The binder, a nanobody, covers a surface of loops, strands and neighbouring helices on a transcription regulator from Haloarculaceae. This surface mixes nonpolar side chains and accessible backbone with charged residues, most of them acidic.

Target sequence, possibly one domain of the protein: MSADVNFDDVSIVKSSKYREAVVRELAEGPATPSEIAEAVHEEIAHISRALNEMREDDLVELLVSEDRKKGRIYGLTDGGEKVQSYLSDR

Starting nanobody: EVQLVESGGGLVQPGGSLRLSCAASGFDFDIYAMSWVRQAPGKGLEWVATISGYNGKTYYVDSVKGRFTISRDNAKKSLYLQMNSLRAEDTAVYYCARNFGARALGRGTEDLGHRGQGTLVTVSS

Modelled complex:
Amino acid sequence: MSADVNFDDVSIVKSSKYREAVVRELAEGPATPSEIAEAVHEEIAHISRALNEMREDDLVELLVSEDRKKGRIYGLTDGGEKVQSYLSDR
Amino acid sequence: EVQLVESGGGLVQPGGSLRLSCAASGFDFDIYAMSWVRQAPGKGLEWVATISGYNGKTYYVDSVKGRFTISRDNAKKSLYLQMNSLRAEDTAVYYCARNFGARALGRGTEDLGHRGQGTLVTVSS
């Protein structure tokens, strides 16, 4: 079986402007919720919710200990990178 | 106390290679994302690469992809950056940093927190 993009994941990302924004920003490399929010000019609460939803779907991952309250840096998983590549090629 | 000590910099010709090292102490190195950041003369910090503490997944700024390789040795509490095909624009002081991402909003080196002095890489004929 080839490791192709999961179209359910594509659908999840495309259904929210916040999840689309997260994918675009994390394609540039790891970032915190506040860094993403500032870059895309959205409220951090929306970005944080999108990150949590995408983490549940294994599209993003936390790169530091979950008990840290500041500096919670996120990156795209392999699955998230496949979604980003799919969306950027269209 | 958290300490990060960079080494391995030097003068190298374009197209050359260098391997940077970072010795870490004073914290549980294994569970942290570790990063290389650099500062060219008169410029702000630029994120270069990150490696996850949990699964070893690596992330790179586009300008170094295919040329630089970040790695870690958790047993030695050490972080590494293999730099190949070096270019003049890679000239900078390189710092290792804990939890430093791509969107460091023009921060100075003071915002690295637990940094050492860095290690100077000069790429020049």
């Amino acid at each position: 079986m080839s490791a192709d993009v999961n179209f359910d994941d594509v659908s999840i990302v495309k259904s929210s402007k916040y999840r689309e924004a997260v994918v675009r920003e994390l394609a540039e490399g790891p970032a915190t919720p506040s860094e993403i929010a500032e870059a895309v000019h959205e409220e951090i609460a929306h970005i944080s919710r999108a990150l949590n939803e995408m983490r549940e779907d294994d599209l993003v991952e936390l790169l530091v200990s979950e008990d840290r309250k500041k500096g919670r840096i996120y990156g795209l998983t392999d699955g998230g990178e496949k979604v980003q590549s799919y969306l950027s090629d269209r | 106390e958290v300490q990060l000590v960079e080494s391995g910099g030097g003068l190298v010709q374009p197209g050359g290679s260098l391997r940077l090292s970072c010795a870490a102490s004073g914290f549980d190195f294994d569970i942290y994302a570790m990063s290389w950041v650099r500062q060219a003369p008169g410029k702000g910090l630029e994120w270069v690469a990150t490696i996850s503490g949990y699964n070893g997944k690596t992330y790179y700024v586009d300008s170094v992809k295919g040329r630089f390789t970040i790695s870690r040795d958790n047993a030695k509490k050490s972080l590494y950056l293999q730099m190949n095909s070096l270019r003049a624009e890679d000239t900078a002081v390189y710092y290792c940093a804990r939890n430093f991402g791509a969107r460091a909003l023009g921060r100075g080196t003071e915002d690295l927190g637990h940094r050492g002095q860095g290690t100077l890489v000069t790429v020049s004929s």

All structures and binding effects here are computed estimates that only experiments could confirm. Residues are numbered sequentially along each chain, without an antibody numbering scheme. Each mutant is made from the working design, the best so far, and replaces it only by ranking better.

## Mutant 1: A102→F

In the binder's CDR3 loop, A102 rests on target G29 and shares a backbone hydrogen bond with P30. What does a phenylalanine do here?

Prediction: The mutant ranks worse. No reliable binding pose emerges, perhaps because the large ring is awkward to accommodate so near the target loop.

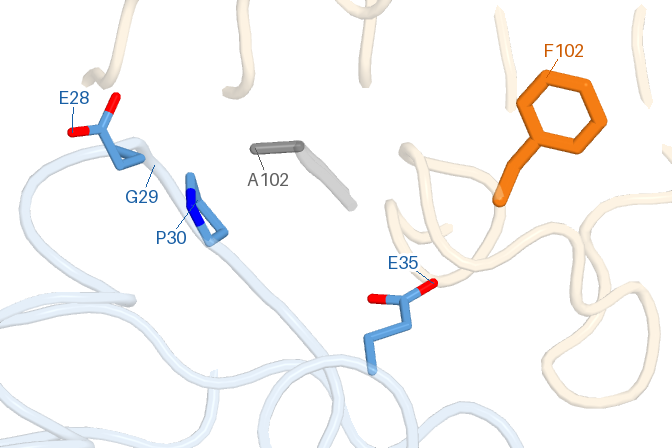
A102→F overlaid on the earlier pose, with the old side chain gray, the new one orange, and target E28, G29, P30 and E35 blue. Each close-up shows one of several predicted models, with close polar atoms joined by dashes; the text goes by what most predictions agree on, which may be fewer bonds.

## Mutant 2: I31→W

Binder I31, in CDR1, only grazes target V64 and S65. How does the larger tryptophan fare?

Prediction: The edit is predicted to impair binding. The nanobody's placement becomes uncertain, so no contacts explain the result, though extra bulk may suit this spot poorly.

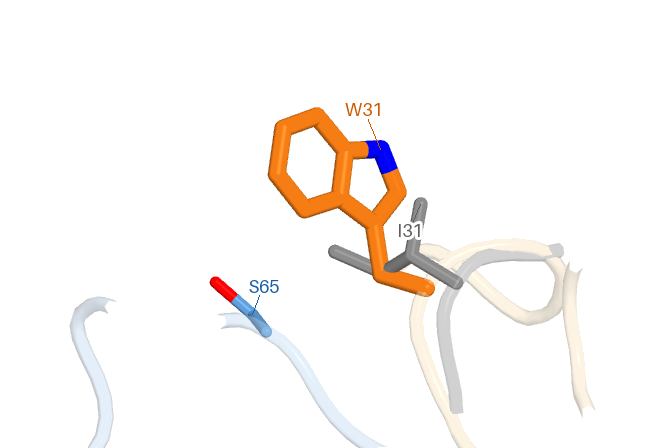
I31→W laid onto the earlier pose, beside target S65.

## Mutant 3: G53→Y

Binder G53, in CDR2, has no side chain and hardly reaches target L63. What happens when it becomes tyrosine?

Prediction: This mutant ranks better and becomes the working design. Y53 lies against target L63, V64 and S65 and forms a backbone hydrogen bond with L63. Binder I31 gains a backbone bond to target S65, and binder Y32 settles against target R68. The ring probably covers unused surface and helps seat CDR1.

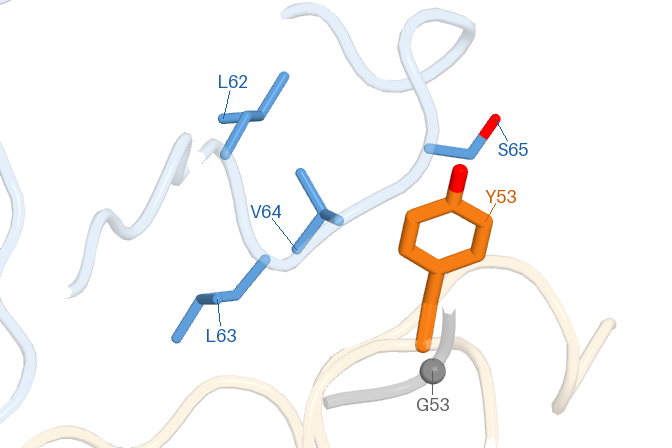
G53→Y with target L62, L63, V64 and S65.

## Mutant 4: T50→P

Binder T50, at the start of CDR2, touches target P30. How does proline compare?

Prediction: It ranks far worse, and the complex cannot be modelled with confidence. Proline lacks an amide hydrogen and restricts the backbone, so it may distort the strand supporting CDR2.

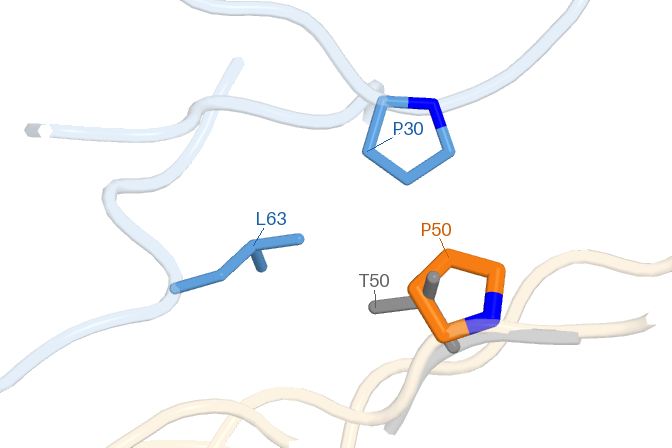
T50→P superimposed on the earlier pose, with target P30 and L63.

## Mutant 5: S52→D

In CDR2, binder S52 sits against target L63. What follows from placing aspartate there?

Prediction: The edit is predicted to impair binding severely. No dependable pose is found. A plausible cause is the cost of burying a charge against leucine, with the acidic target E61 nearby.

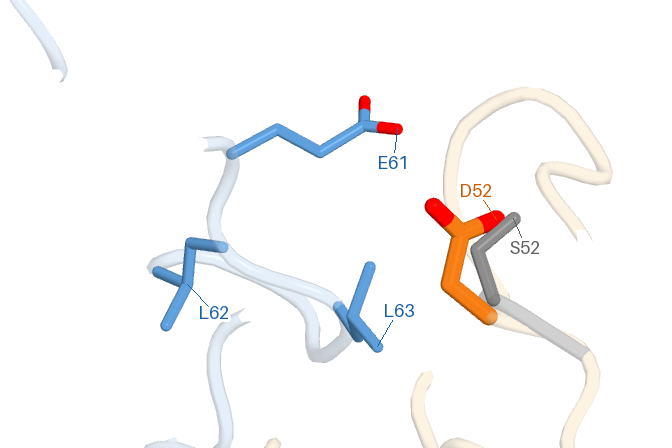
S52→D on the earlier pose, near target E61, L62 and L63.

## Mutant 6: Y53→A

Binder Y53 covers target L63, V64 and S65 and bonds to the L63 backbone. What is the effect of trimming it to alanine?

Prediction: Alanine ranks worse. The backbone bond to L63 survives, but the ring's packing disappears, as does the bond between binder I31 and target S65. Binder Y54 now touches target V64, apparently without making up the loss.

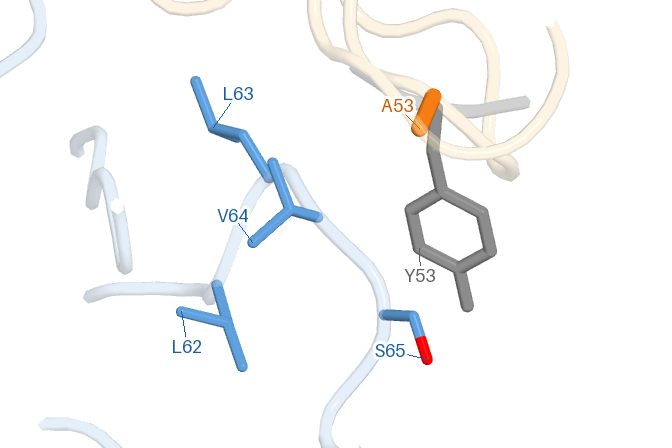
Y53→A alongside target L62, L63, V64 and S65.

## Mutant 7: A102→P

Binder A102 still contacts target G29 and hydrogen-bonds to the P30 backbone. How does proline behave at this CDR3 position?

Prediction: Proline is predicted to improve binding and is carried forward. P102 nestles against target G29 and P30, although the backbone bond is gone, and binder R103 trades contact with target A31 for A39. A compact ring that fits the surface and stiffens CDR3 may outweigh the lost bond.

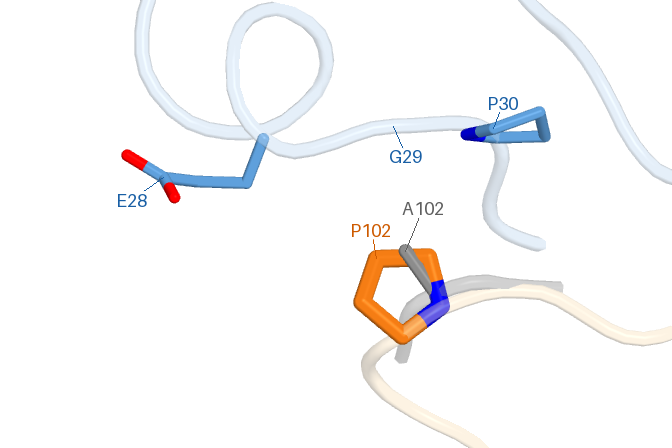
A102→P with target E28, G29 and P30.

## Mutant 8: P102→F

Binder P102 now lies against target G29 and P30. What if phenylalanine takes its place?

Prediction: The mutant ranks far worse and has no convincing bound arrangement. The edit probably sacrifices both the close fit and the backbone restraint of proline.

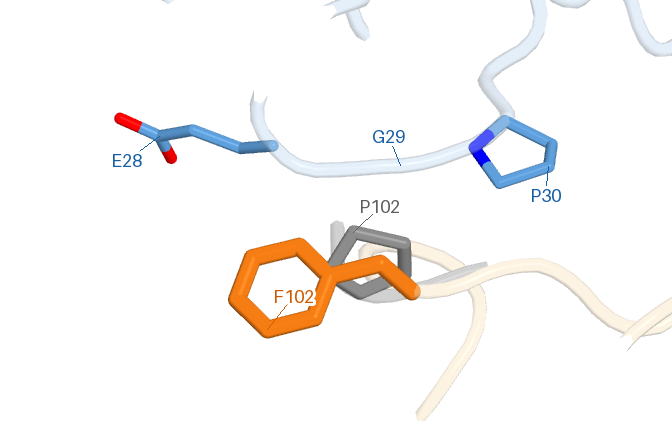
P102→F beside target E28, G29 and P30.

## Mutant 9: K57→R

In the working design, binder K57 of CDR2 touches target E61 and forms salt bridges with D78 and E81. How does arginine, also positive, compare?

Prediction: The ranking is essentially unchanged, so lysine stays. R57 keeps the contact with target E61 and the bridge to D78, and adds contact with T77, but loses the E81 bridge. These changes may roughly cancel.

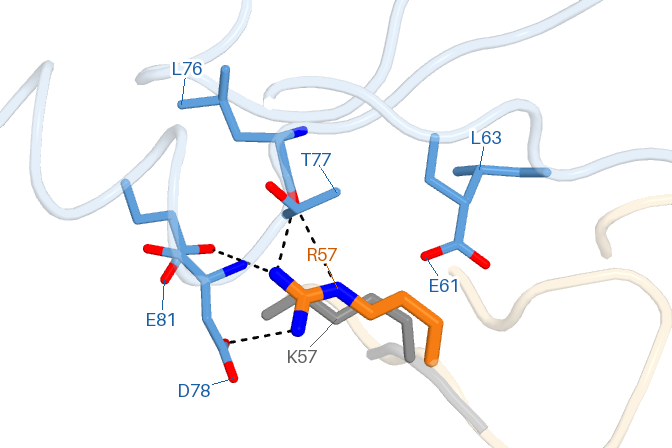
K57→R among target E61, L63, L76, T77, D78 and E81.

## Mutant 10: Y59→V

Binder Y59, in CDR2, presses on target P30, L63 and G75 and hydrogen-bonds to E61 and the L76 backbone. What does valine do in its place?

Prediction: Valine is predicted to impair binding greatly. The model offers no trustworthy pose. A short nonpolar side chain cannot supply tyrosine's hydrogen bonds and probably cannot span the same surface.

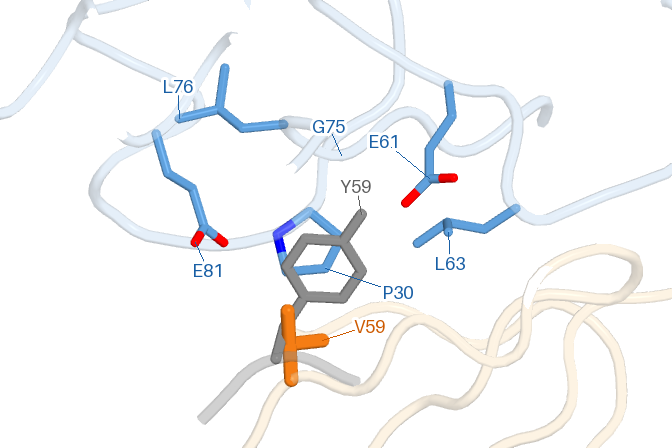
Y59→V with target P30, E61, L63, G75, L76 and E81.

## Mutant 11: S52→Y

Binder S52 meets target L63 with a small polar side chain. How does the design respond to tyrosine here?

Prediction: It ranks far worse, with its position on the target unresolved. Since aspartate also fares badly, the site seems to be a tight space suited to a small, uncharged residue.

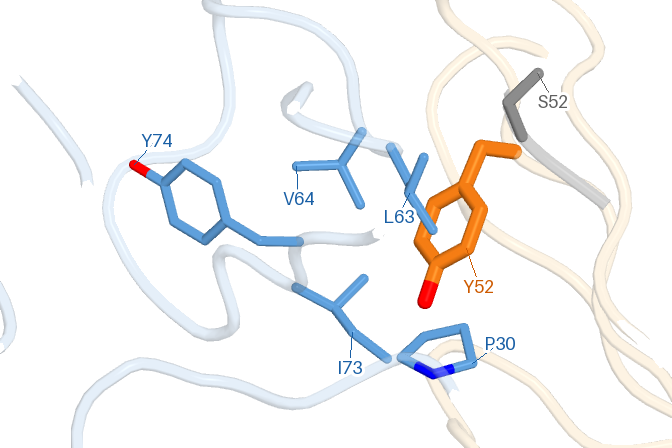
S52→Y overlaid on the earlier pose, with target P30, L63, V64, I73 and Y74.

## Mutant 12: K57→W

Binder K57 pairs its charge with target D78 and E81 and leans on E61. What comes of substituting neutral tryptophan?

Prediction: Predicted binding stays about level, and the edit is not kept. W57 lies against target E61, T77 and D78 without salt bridges. Binder Y59 loses its hydrogen bond to target E61, while binder R107 gains a bridge to target E38. Packing and adjustments elsewhere can apparently stand in for the charge.

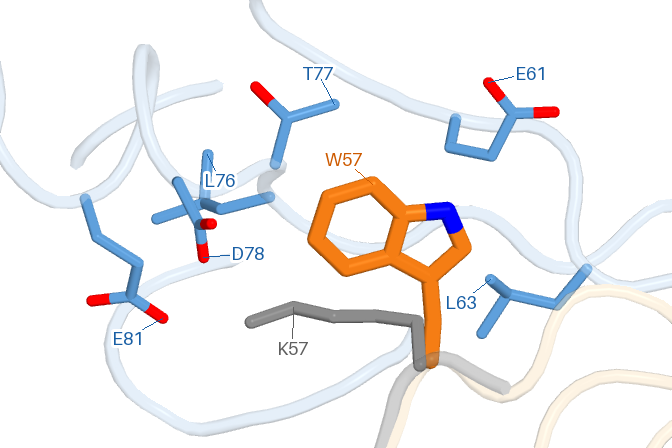
K57→W amid target E61, L63, L76, T77, D78 and E81.

## Mutant 13: Y53→G

Binder Y53 spans target L63, V64 and S65, with a backbone bond to L63. With P102 now in the binder, what does restoring glycine do?

Prediction: The reversion ranks far worse. G53 retains the backbone bond but none of the ring's packing. Binder K57 shifts from target E61 to T77, and binder R107 from target E35 to E38. As with alanine, the backbone bond alone seems insufficient, which points to the tyrosine side chain as the source of the benefit.

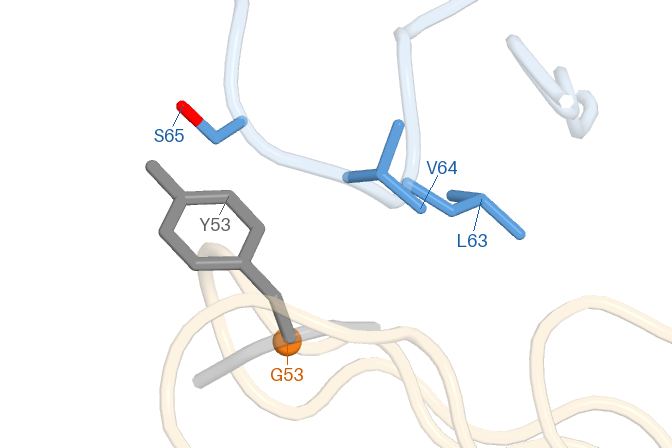
Y53→G next to target L63, V64 and S65.

## Mutant 14: I31→D

In CDR1, binder I31 now touches target S65 and shares a backbone hydrogen bond with it. How does aspartate fare?

Prediction: The edit is predicted to improve binding and joins the working design. D31 preserves both interactions with target S65 and adds packing and a salt bridge with R68. Binder R107 also switches its bridge from target E35 to E38. Pairing with R68 is the likeliest source of the gain, and is something tryptophan's bulk cannot provide.

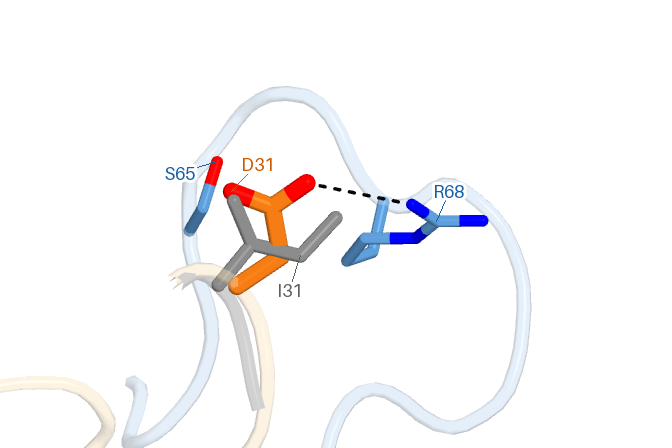
I31→D with target S65 and R68.

## Mutant 15: L105→K

Binder L105, in CDR3, makes no consistent contact with the target. What happens when it becomes lysine?

Prediction: This mutant ranks far worse and yields no well-defined complex. Direct contacts do not explain why. Leucine may support the shape of CDR3 in a way that a charged side chain cannot.

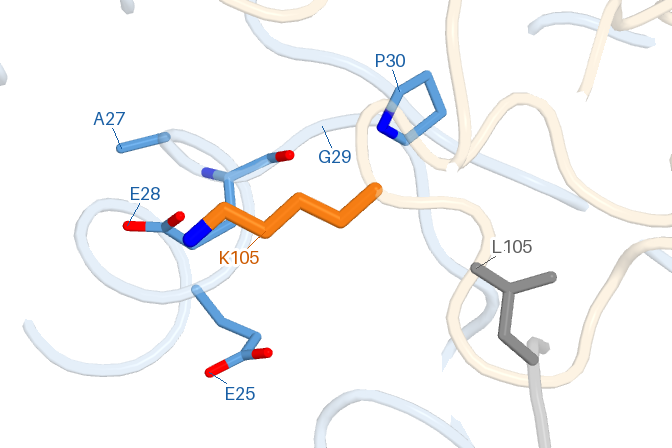
L105→K placed on the earlier pose, with target E25, A27, E28, G29 and P30.

## Mutant 16: P102→F

Binder P102 still rests on target G29 and P30. How does phenylalanine compare now that the binder carries D31?

Prediction: Phenylalanine ranks worse, so proline remains. This time a pose is obtained, in which F102 contacts target E28 and G29 and makes a backbone bond with P30. Binder R103 and R107 gain packing against target A31 and E38 respectively, while binder D31 loses its packing against target R68. The ring can therefore be accommodated, but its contacts seem not to repay the loss of proline's fit and rigidity.

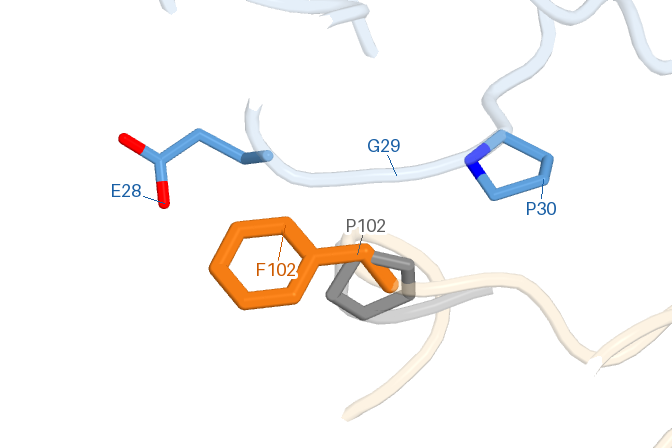
P102→F near target E28, G29 and P30.

## The final design

The best design carries I31→D/G53→Y/A102→P. It ranks far better than the starting nanobody, and its interface is modelled with confidence.

Final sequence: EVQLVESGGGLVQPGGSLRLSCAASGFDFDDYAMSWVRQAPGKGLEWVATISYYNGKTYYVDSVKGRFTISRDNAKKSLYLQMNSLRAEDTAVYYCARNFGPRALGRGTEDLGHRGQGTLVTVSS

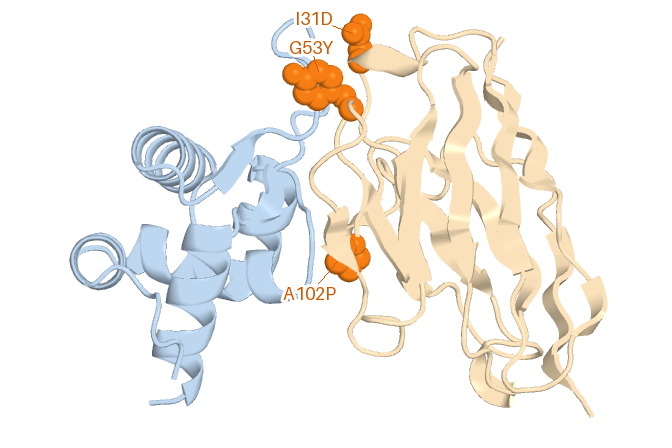
The whole final complex, with the target pale blue, the binder pale orange, and side chains that differ from the start as orange spheres.

## What this target wants from a binder

The predictions favor a binder that closely covers target P30 and L63. In CDR2, this calls for tyrosine at 53, lying along target L63 to S65, and tyrosine at 59, combining packing with hydrogen bonds. A small, uncharged residue such as serine suits binder position 52, and compact, rigid proline is the best of those tried at 102.

Around this centre, the favored design pairs opposite charges. Aspartate at binder position 31 meets target R68. Binder R103 and R107 meet target E25 and E38, although no edit tests their contribution. Binder position 57 is tolerant despite its acidic neighbours, with lysine, arginine and tryptophan ranking alike.

In the binder, the predictions argue against shrinking Y53 or Y59, placing a large aromatic at 31, 52 or 102, and introducing aspartate at 52 or proline at 50. They also favor leucine over lysine at 105, even though that leucine has no steady contact with the target.